# Designing a minibinder against an N-acetyltransferase domain-containing protein from Bacilli

Target sequence: MLNNRIAEKVDYTNVIDIWDRSVKATHHFLSEEDKDFYQNIIPNFFEEVELMLWYDDEALIGFSGVDGQELVMLFLDPQFIGKHYGTRIIDWLKMNRNINSIDVNEQNENALKFYLKQGFEIDSRSEKDGFDKPYPILHLKNISV

Starting binder: MRRFRLSRRMRERIERQDPRLLEEIERAIERANKAGDKDMLLRQIAALMRKYPKYRDLLEVVYYWLQFNVQ

Here is the predicted structure of the unmutated complex.
Amino acid sequence: MLNNRIAEKVDYTNVIDIWDRSVKATHHFLSEEDKDFYQNIIPNFFEEVELMLWYDDEALIGFSGVDGQELVMLFLDPQFIGKHYGTRIIDWLKMNRNINSIDVNEQNENALKFYLKQGFEIDSRSEKDGFDKPYPILHLKNISV
Amino acid sequence: MRRFRLSRRMRERIERQDPRLLEEIERAIERANKAGDKDMLLRQIAALMRKYPKYRDLLEVVYYWLQFNVQ
Repeated sequence: MLNNRIAEKVDYTNVIDIWDRSVKATHHFLSEEDKDFYQNIIPNFFEEVELMLWYDDEALIGFSGVDGQELVMLFLDPQFIGKHYGTRIIDWLKMNRNINSIDVNEQNENALKFYLKQGFEIDSRSEKDGFDKPYPILHLKNISV
Repeated sequence: MRRFRLSRRMRERIERQDPRLLEEIERAIERANKAGDKDMLLRQIAALMRKYPKYRDLLEVVYYWLQFNVQ
């Protein structure tokens, strides 16, 4: 059964580990240096968003981070990618947190296809990410909710 | 959606610590949103780090957070 809970400080090591494995599997376009940069800064945000852990029974699937209606982060452990967990999590977040906006790396083509299938639309594009690194960002909105 | 903003939790935490600091950060964000200028915002936050060494760690989190938001 899919369930969730709010992450506590004791969980942060697990969140970083999932982030690392997920990014290695899904963000091949990132240089090693840029991956290290992002890995070092993301813990600063764990207390600034609603950070949730997601489980199927006792199996830790991944985590999400929400701020208001923005889905700031969603990362699944690679062993659970492609098994419809993302759809179930997004449906829950739409229903229970009214999420309506997501930023996604343009080069993360599978994630982009996934979010479009979930009813999000491309609203705009930035040529570089917010740290001015050469990774274009698509800004997605879901107006239908 | 606004281009630059604090997270809801970040805003609440800063307000509890020092409402005056929050006011300065919000004014910097407002000016940057009107100008559409991320570099101006980041310079203003960096200046606040120098002005308020006590809040340097908090402002560093703000500095990185603002770059995660939509431009």

Every structure and binding effect described here was predicted by computation, not measured.

## Variant 1

Four binder residues changed together: Met1 to Glu, Ser7 to His, Arg9 to Leu and Val61 to Thr. Met1 had no lasting target contact, while Ser7 hydrogen-bonded to the backbone of target Glu48. Arg9 lay along the target's Glu48, Val49 and Glu50, bonding to the Val49 backbone, and Val61 rested on its Asn44 and Glu48.

The variant came out far behind in the prediction, with no reliable binding mode. Three swaps converged on target Glu48, but none could be blamed individually.

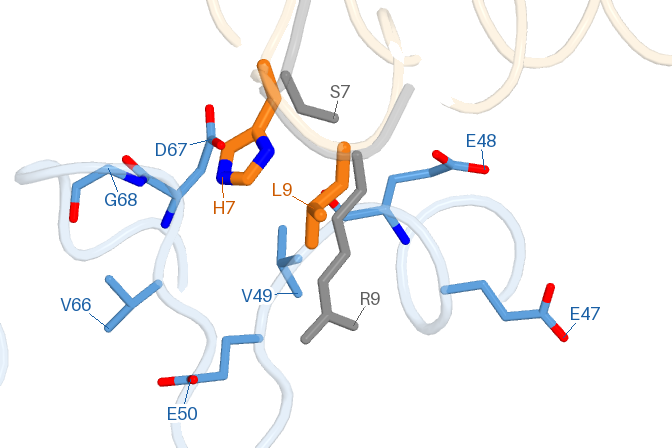
Arg9 to Leu and Ser7 to His near target Glu48 and Val49, with old side chains gray, new ones orange and target residues blue. In every panel, a dashed line is a polar contact in that particular model; the text goes by what most predictions agree on, which may be fewer bonds.

## Variant 2

The swaps were Arg5 to Leu, Arg9 to Gln, Trp65 to Glu and Asn69 to Ser. Arg5 formed salt bridges with target Asp67 and Glu70, Arg9 covered target residues 48–50, and Trp65 sat against target Phe45, Val49 and Asp67. Asn69 had no regular partner.

The set was computed to be highly unfavorable, and its placement was uncertain. Removing salt bridges while putting a carboxylate beside hydrophobic and acidic groups was a plausible cause.

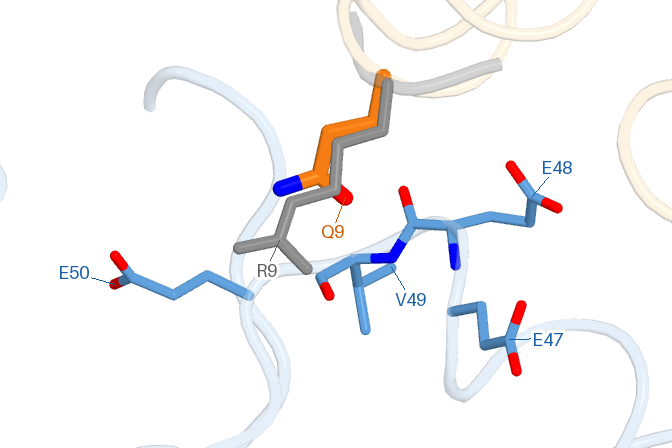
Arg9 to Gln beside target residues Glu47 through Glu50.

## Variant 3

A single swap, Val70 to Ile, enlarged a loop residue that only grazed target Asp103.

Predicted affinity was essentially unchanged, so the parent sequence stayed. Ile70 reached target Tyr38, binder Arg2 gained salt bridges to target Glu70 and Asp103, and binder Gln71 bonded to target Asn105, while Arg9 lost touch with target Glu50. The extra contacts brought no evident benefit.

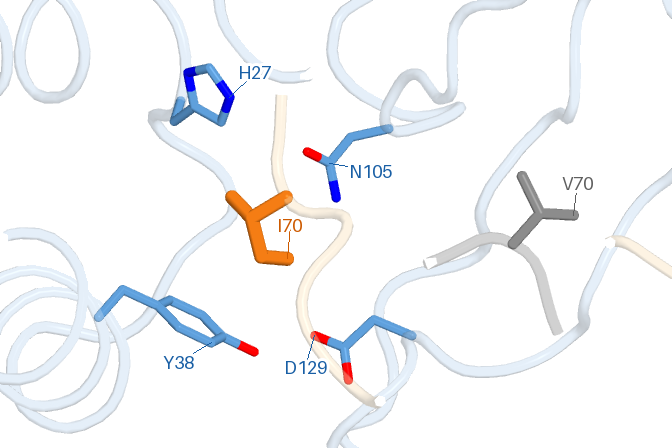
Val70 to Ile with target His27, Tyr38, Asn105 and Asp129.

## Variant 4

This variant combined Met1 to Leu, Arg9 to Glu, Arg13 to Gln and Tyr64 to Ile. Met1 was free of the target, both arginines contacted target Glu48, Arg13 through a salt bridge, and Tyr64 lay on target Ile41, Phe45 and Phe131.

These swaps were expected to reduce affinity sharply, and no trustworthy complex emerged. Losing two positive charges and adding a negative one probably suited this acidic patch poorly.

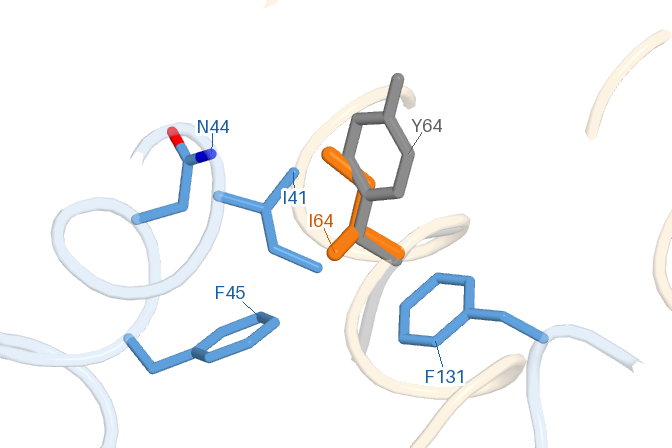
Tyr64 to Ile among target Ile41, Asn44, Phe45 and Phe131.

## Variant 5

Arg13 to Ile replaced the first-helix residue that formed a salt bridge with target Glu48.

On its own, this put the design far behind in the prediction and left it without a dependable pose. Isoleucine can neither reach as far as arginine nor pair with a carboxylate, which suggested that the salt bridge was an important anchor.

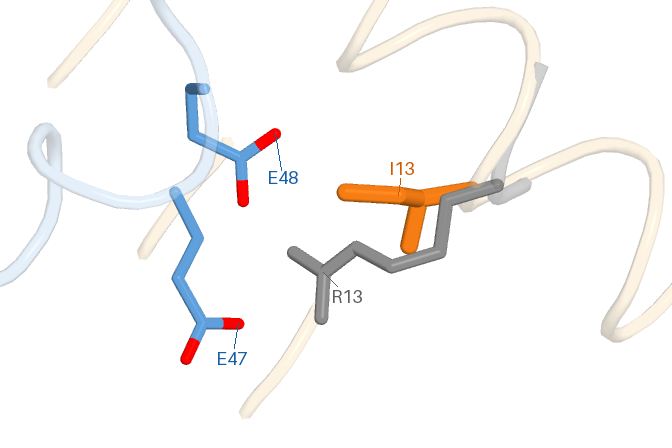
Arg13 to Ile near target Glu47 and Glu48.

## Variant 6

Three charge reversals, Arg5 to Glu, Arg8 to Glu and Arg31 to Glu, accompanied Val70 to Ser. Arg5 paired with target Asp67 and Glu70, and Arg8 touched target Gly68 while its backbone bonded to Asp67. Arg31 and Val70 had little or no target contact.

The computed effect was severely unfavorable, with the binder's position unresolved. Repulsion from the target's acids was likely, although Ser70 could also have contributed.

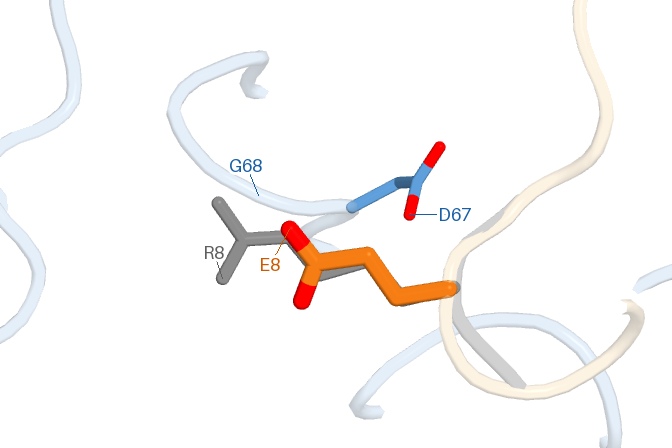
Arg8 to Glu beside target Asp67 and Gly68.

## Variant 7

Here the swaps were Arg5 to Tyr, Arg8 to Glu, Arg9 to Trp and Lys38 to Pro. The arginines lined the target around Asp67 and Glu48. Lys38, in the third helix, bonded to the backbone of target Gly130 and paired with Asp132.

A large reduction in affinity was expected, and the model settled on no convincing arrangement. Four positive charges had gone, and proline may also have distorted the helix.

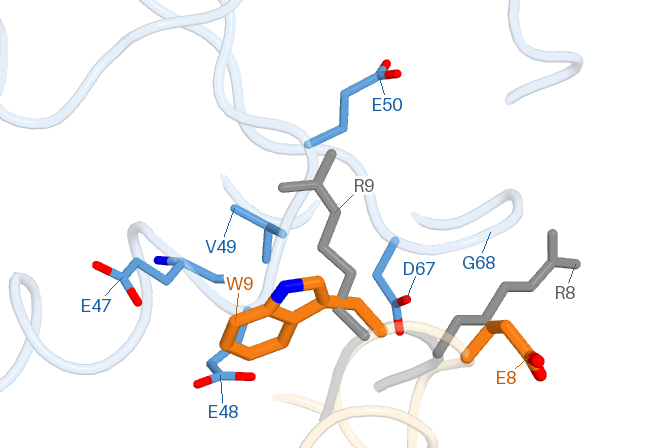
Arg9 to Trp and Arg8 to Glu with target Glu48, Val49, Asp67 and Gly68.

## Variant 8

Lys38 to Ile changed only the residue that engaged the target's loop at Gly130 and Asp132.

It came out behind in the prediction. Ile38 still touched Gly130 but made neither the hydrogen bond nor the salt bridge. New bonds from binder Gln71 to target Asp103 and Asn105 apparently did not compensate for the lost amino group.

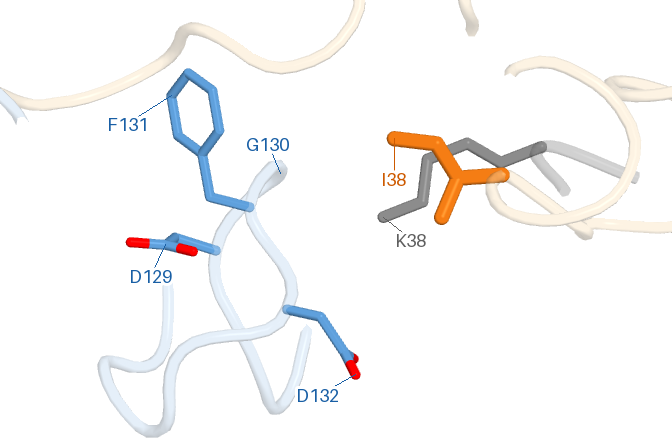
Lys38 to Ile against the target loop from Asp129 to Asp132.

## Variant 9

Arg9 to Asn shortened the side chain that ran along target Glu48, Val49 and Glu50.

The swap was computed to be unfavorable. Asn9 bonded to the backbone of target Glu47, and binder Ser7 gained a bond to Glu48, but the original packing disappeared. A short polar group probably covered this surface too poorly.

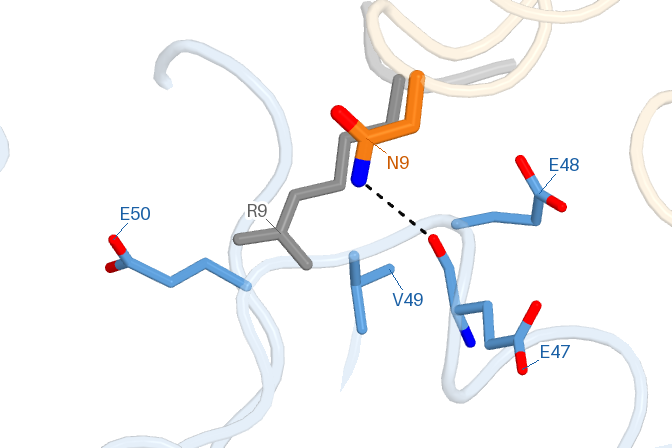
Arg9 to Asn with target Glu47, Glu48, Val49 and Glu50.

## Variant 10

Arg9 to Ile put a branched hydrocarbon at the same site, where arginine had supplied both packing and a hydrogen bond to the backbone of target Val49.

This was expected to enhance affinity, and the variant became the parent sequence. Ile9 lay against target Glu48 and Val49 with no hydrogen bond. Taken with the asparagine result, this suggested that nonpolar coverage mattered more here than charge or hydrogen bonding.

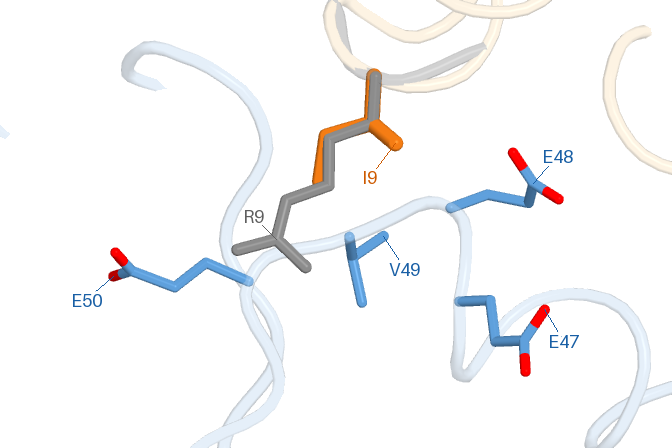
Arg9 to Ile with target Glu47, Glu48, Val49 and Glu50.

## Variant 11

Val70 to Ser altered a residue with no persistent target contact in the new parent sequence.

The variant fell far behind in the prediction. Ser70 made no stable contact either, yet three interactions vanished elsewhere: binder Lys38 with target Asp132, binder Tyr64 with target Phe131, and binder Phe68 with target Val72. Local contacts did not explain this. Since isoleucine had been tolerated, a branched hydrophobic residue may help position the binder's tail.

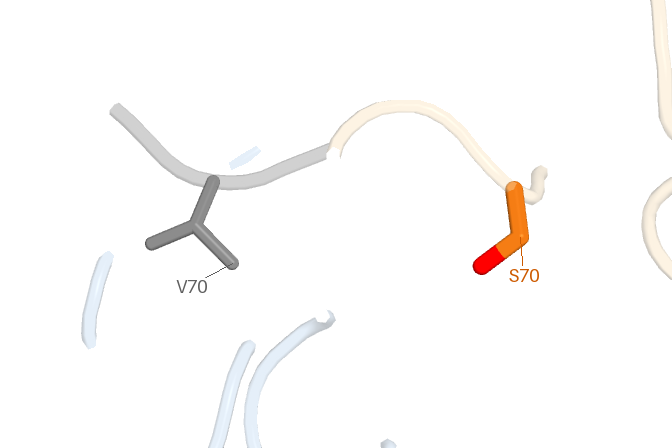
Val70 to Ser, with no target residue close enough to draw.

## Variant 12

Arg50 to Val changed a third-helix residue that did not engage the target.

The computed effect was neutral, and the swap was not kept. Val50 also stayed clear, though binder Arg8 picked up contact with target Gly68. This charge, away from the interface, seemed dispensable.

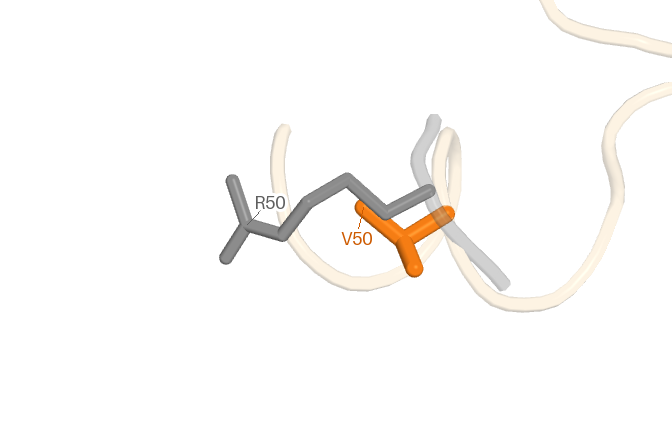
Arg50 to Val, with no target residue within drawing range.

## Variant 13

Met1 to Gln replaced the binder's first residue, which had no steady partner on the target.

The variant came out level in the prediction, leaving the parent sequence in place. Gln1 found no partner either, consistent with a terminus that contributed little.

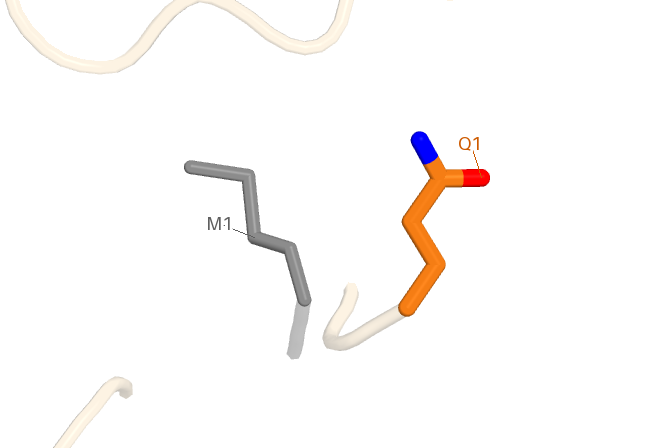
Met1 to Gln, with no target residue nearby to show.

## Variant 14

The swaps were Arg2 to Glu, Ile9 to Val, Val61 to Ala and Gln67 to Glu. Arg2 had no consistent contact. On the target, Ile9 touched Glu48 and Val49, Val61 touched Asn44 and Glu48, and Gln67 touched Gly130 and Phe131.

Together they were expected to reduce affinity greatly, and no credible pose was found. Thinner packing around target Glu48 and added negative charge could each have been responsible.

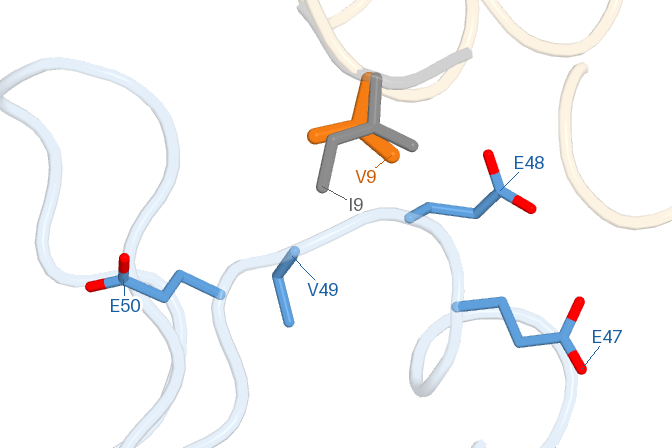
Ile9 to Val facing target Glu48 and Val49.

## Variant 15

Met1 to Gln returned alongside Tyr64 to Leu, Asn69 to Lys and Gln71 to His. Met1 remained unengaged. In this parent sequence, Tyr64 lay on target Phe45 and Phe131, Asn69 bonded to the backbone of target Gly130, and Gln71 brushed several target residues, including Val72 and Asp103.

The combination came out ahead in the prediction, and all four swaps entered the parent sequence. Leu64 rested on target Asn44 and Phe45, Lys69 formed salt bridges with target Glu70 and Asp103, and His71 settled against target His139. Gln1 still had no partner and had been neutral alone. The new salt bridges offered an attractive explanation, but the other three swaps could not be separated.

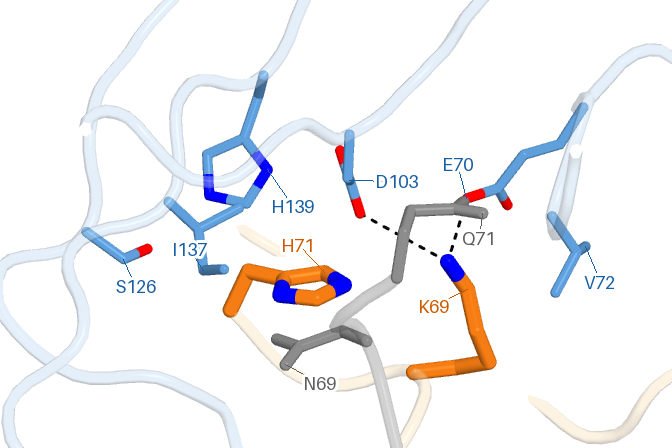
Gln71 to His and Asn69 to Lys with target Glu70, Val72, Asp103 and His139.

## Variant 16

This variant carried Arg2 to His, Ile9 to Leu, Met10 to Asp and Lys69 to Gln. Arg2 now touched target His139, Ile9 and Met10 both lay on target Glu48, and Lys69 bridged target Glu70 and Asp103.

The result was computed to be strongly unfavorable, without a well-defined complex. Asp10 probably brought like charges together, and glutamine could not keep the lysine's salt bridges.

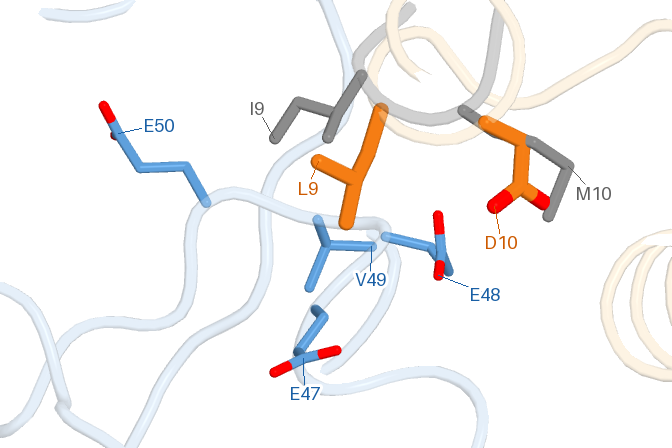
Ile9 to Leu and Met10 to Asp near target Glu48 and Val49.

## Variant 17

Two conservative swaps, Arg5 to Lys and Lys69 to Arg, joined Ile9 to Glu and Leu64 to Glu. On the target, Arg5 paired with Asp67 and Glu70, and Lys69 with Glu70 and Asp103. Ile9 covered Glu48 and Val49, while Leu64 covered Asn44 and Phe45.

The variant finished far behind in the prediction. Lys5 lost target Asp67, and Glu9 lost target Val49. Glu64 touched target Ile41 and Phe45 and bonded to Asn44, while Arg69 kept both salt bridges and added target Val72. Carboxylates at two hydrophobic positions were the likeliest cost, though the missing Asp67 bridge may have mattered too.

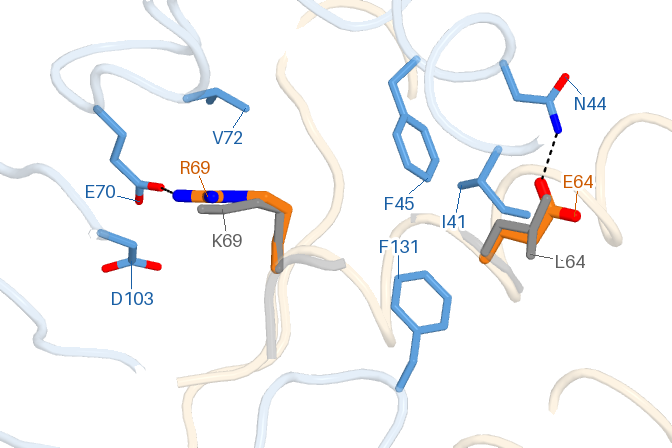
Leu64 to Glu near target Asn44 and Phe45, and Lys69 to Arg near target Glu70 and Asp103.

## The best design and what the target favors

Variant 15 was the best overall: QRRFRLSRIMRERIERQDPRLLEEIERAIERANKAGDKDMLLRQIAALMRKYPKYRDLLEVVYLWLQFKVH

It carried Met1 to Gln, Arg9 to Ile, Tyr64 to Leu, Asn69 to Lys and Gln71 to His. It came out far ahead of the starting binder in the prediction, with a confidently modelled interface.

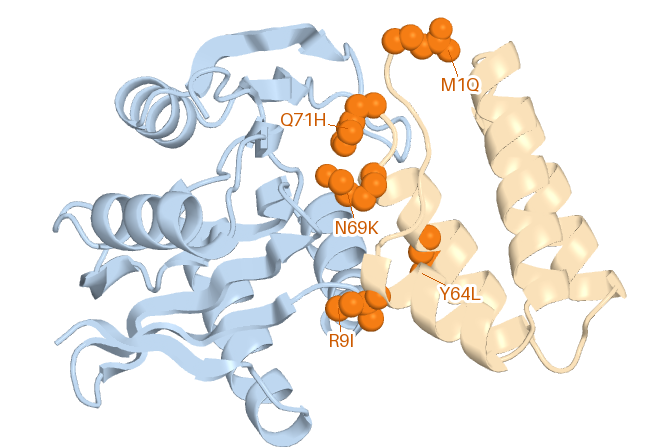
The final complex, with the target pale blue, the binder pale orange and side chains that differ from the start as orange spheres.

The predictions favored a hydrophobic center bordered by positive charges. Binder Leu64, Trp65 and Phe68 surrounded target Phe45, with Phe68 also reaching Phe131, although none was swapped alone. Position 9 preferred isoleucine against target Glu48 and Val49. Single swaps supported long, basic side chains at Arg13, facing target Glu48, and Lys38, facing target Asp132. Arg5 and Lys69 paired with the target's Asp67, Glu70 and Asp103 cluster, on less direct evidence.

The predictions argued against removing those charges, placing a short polar residue at position 9, or replacing valine or isoleucine at position 70 with serine. Every variant that added an acidic residue fell far behind, though always with other swaps, so carboxylates near the target's acids or hydrophobic center looked best avoided.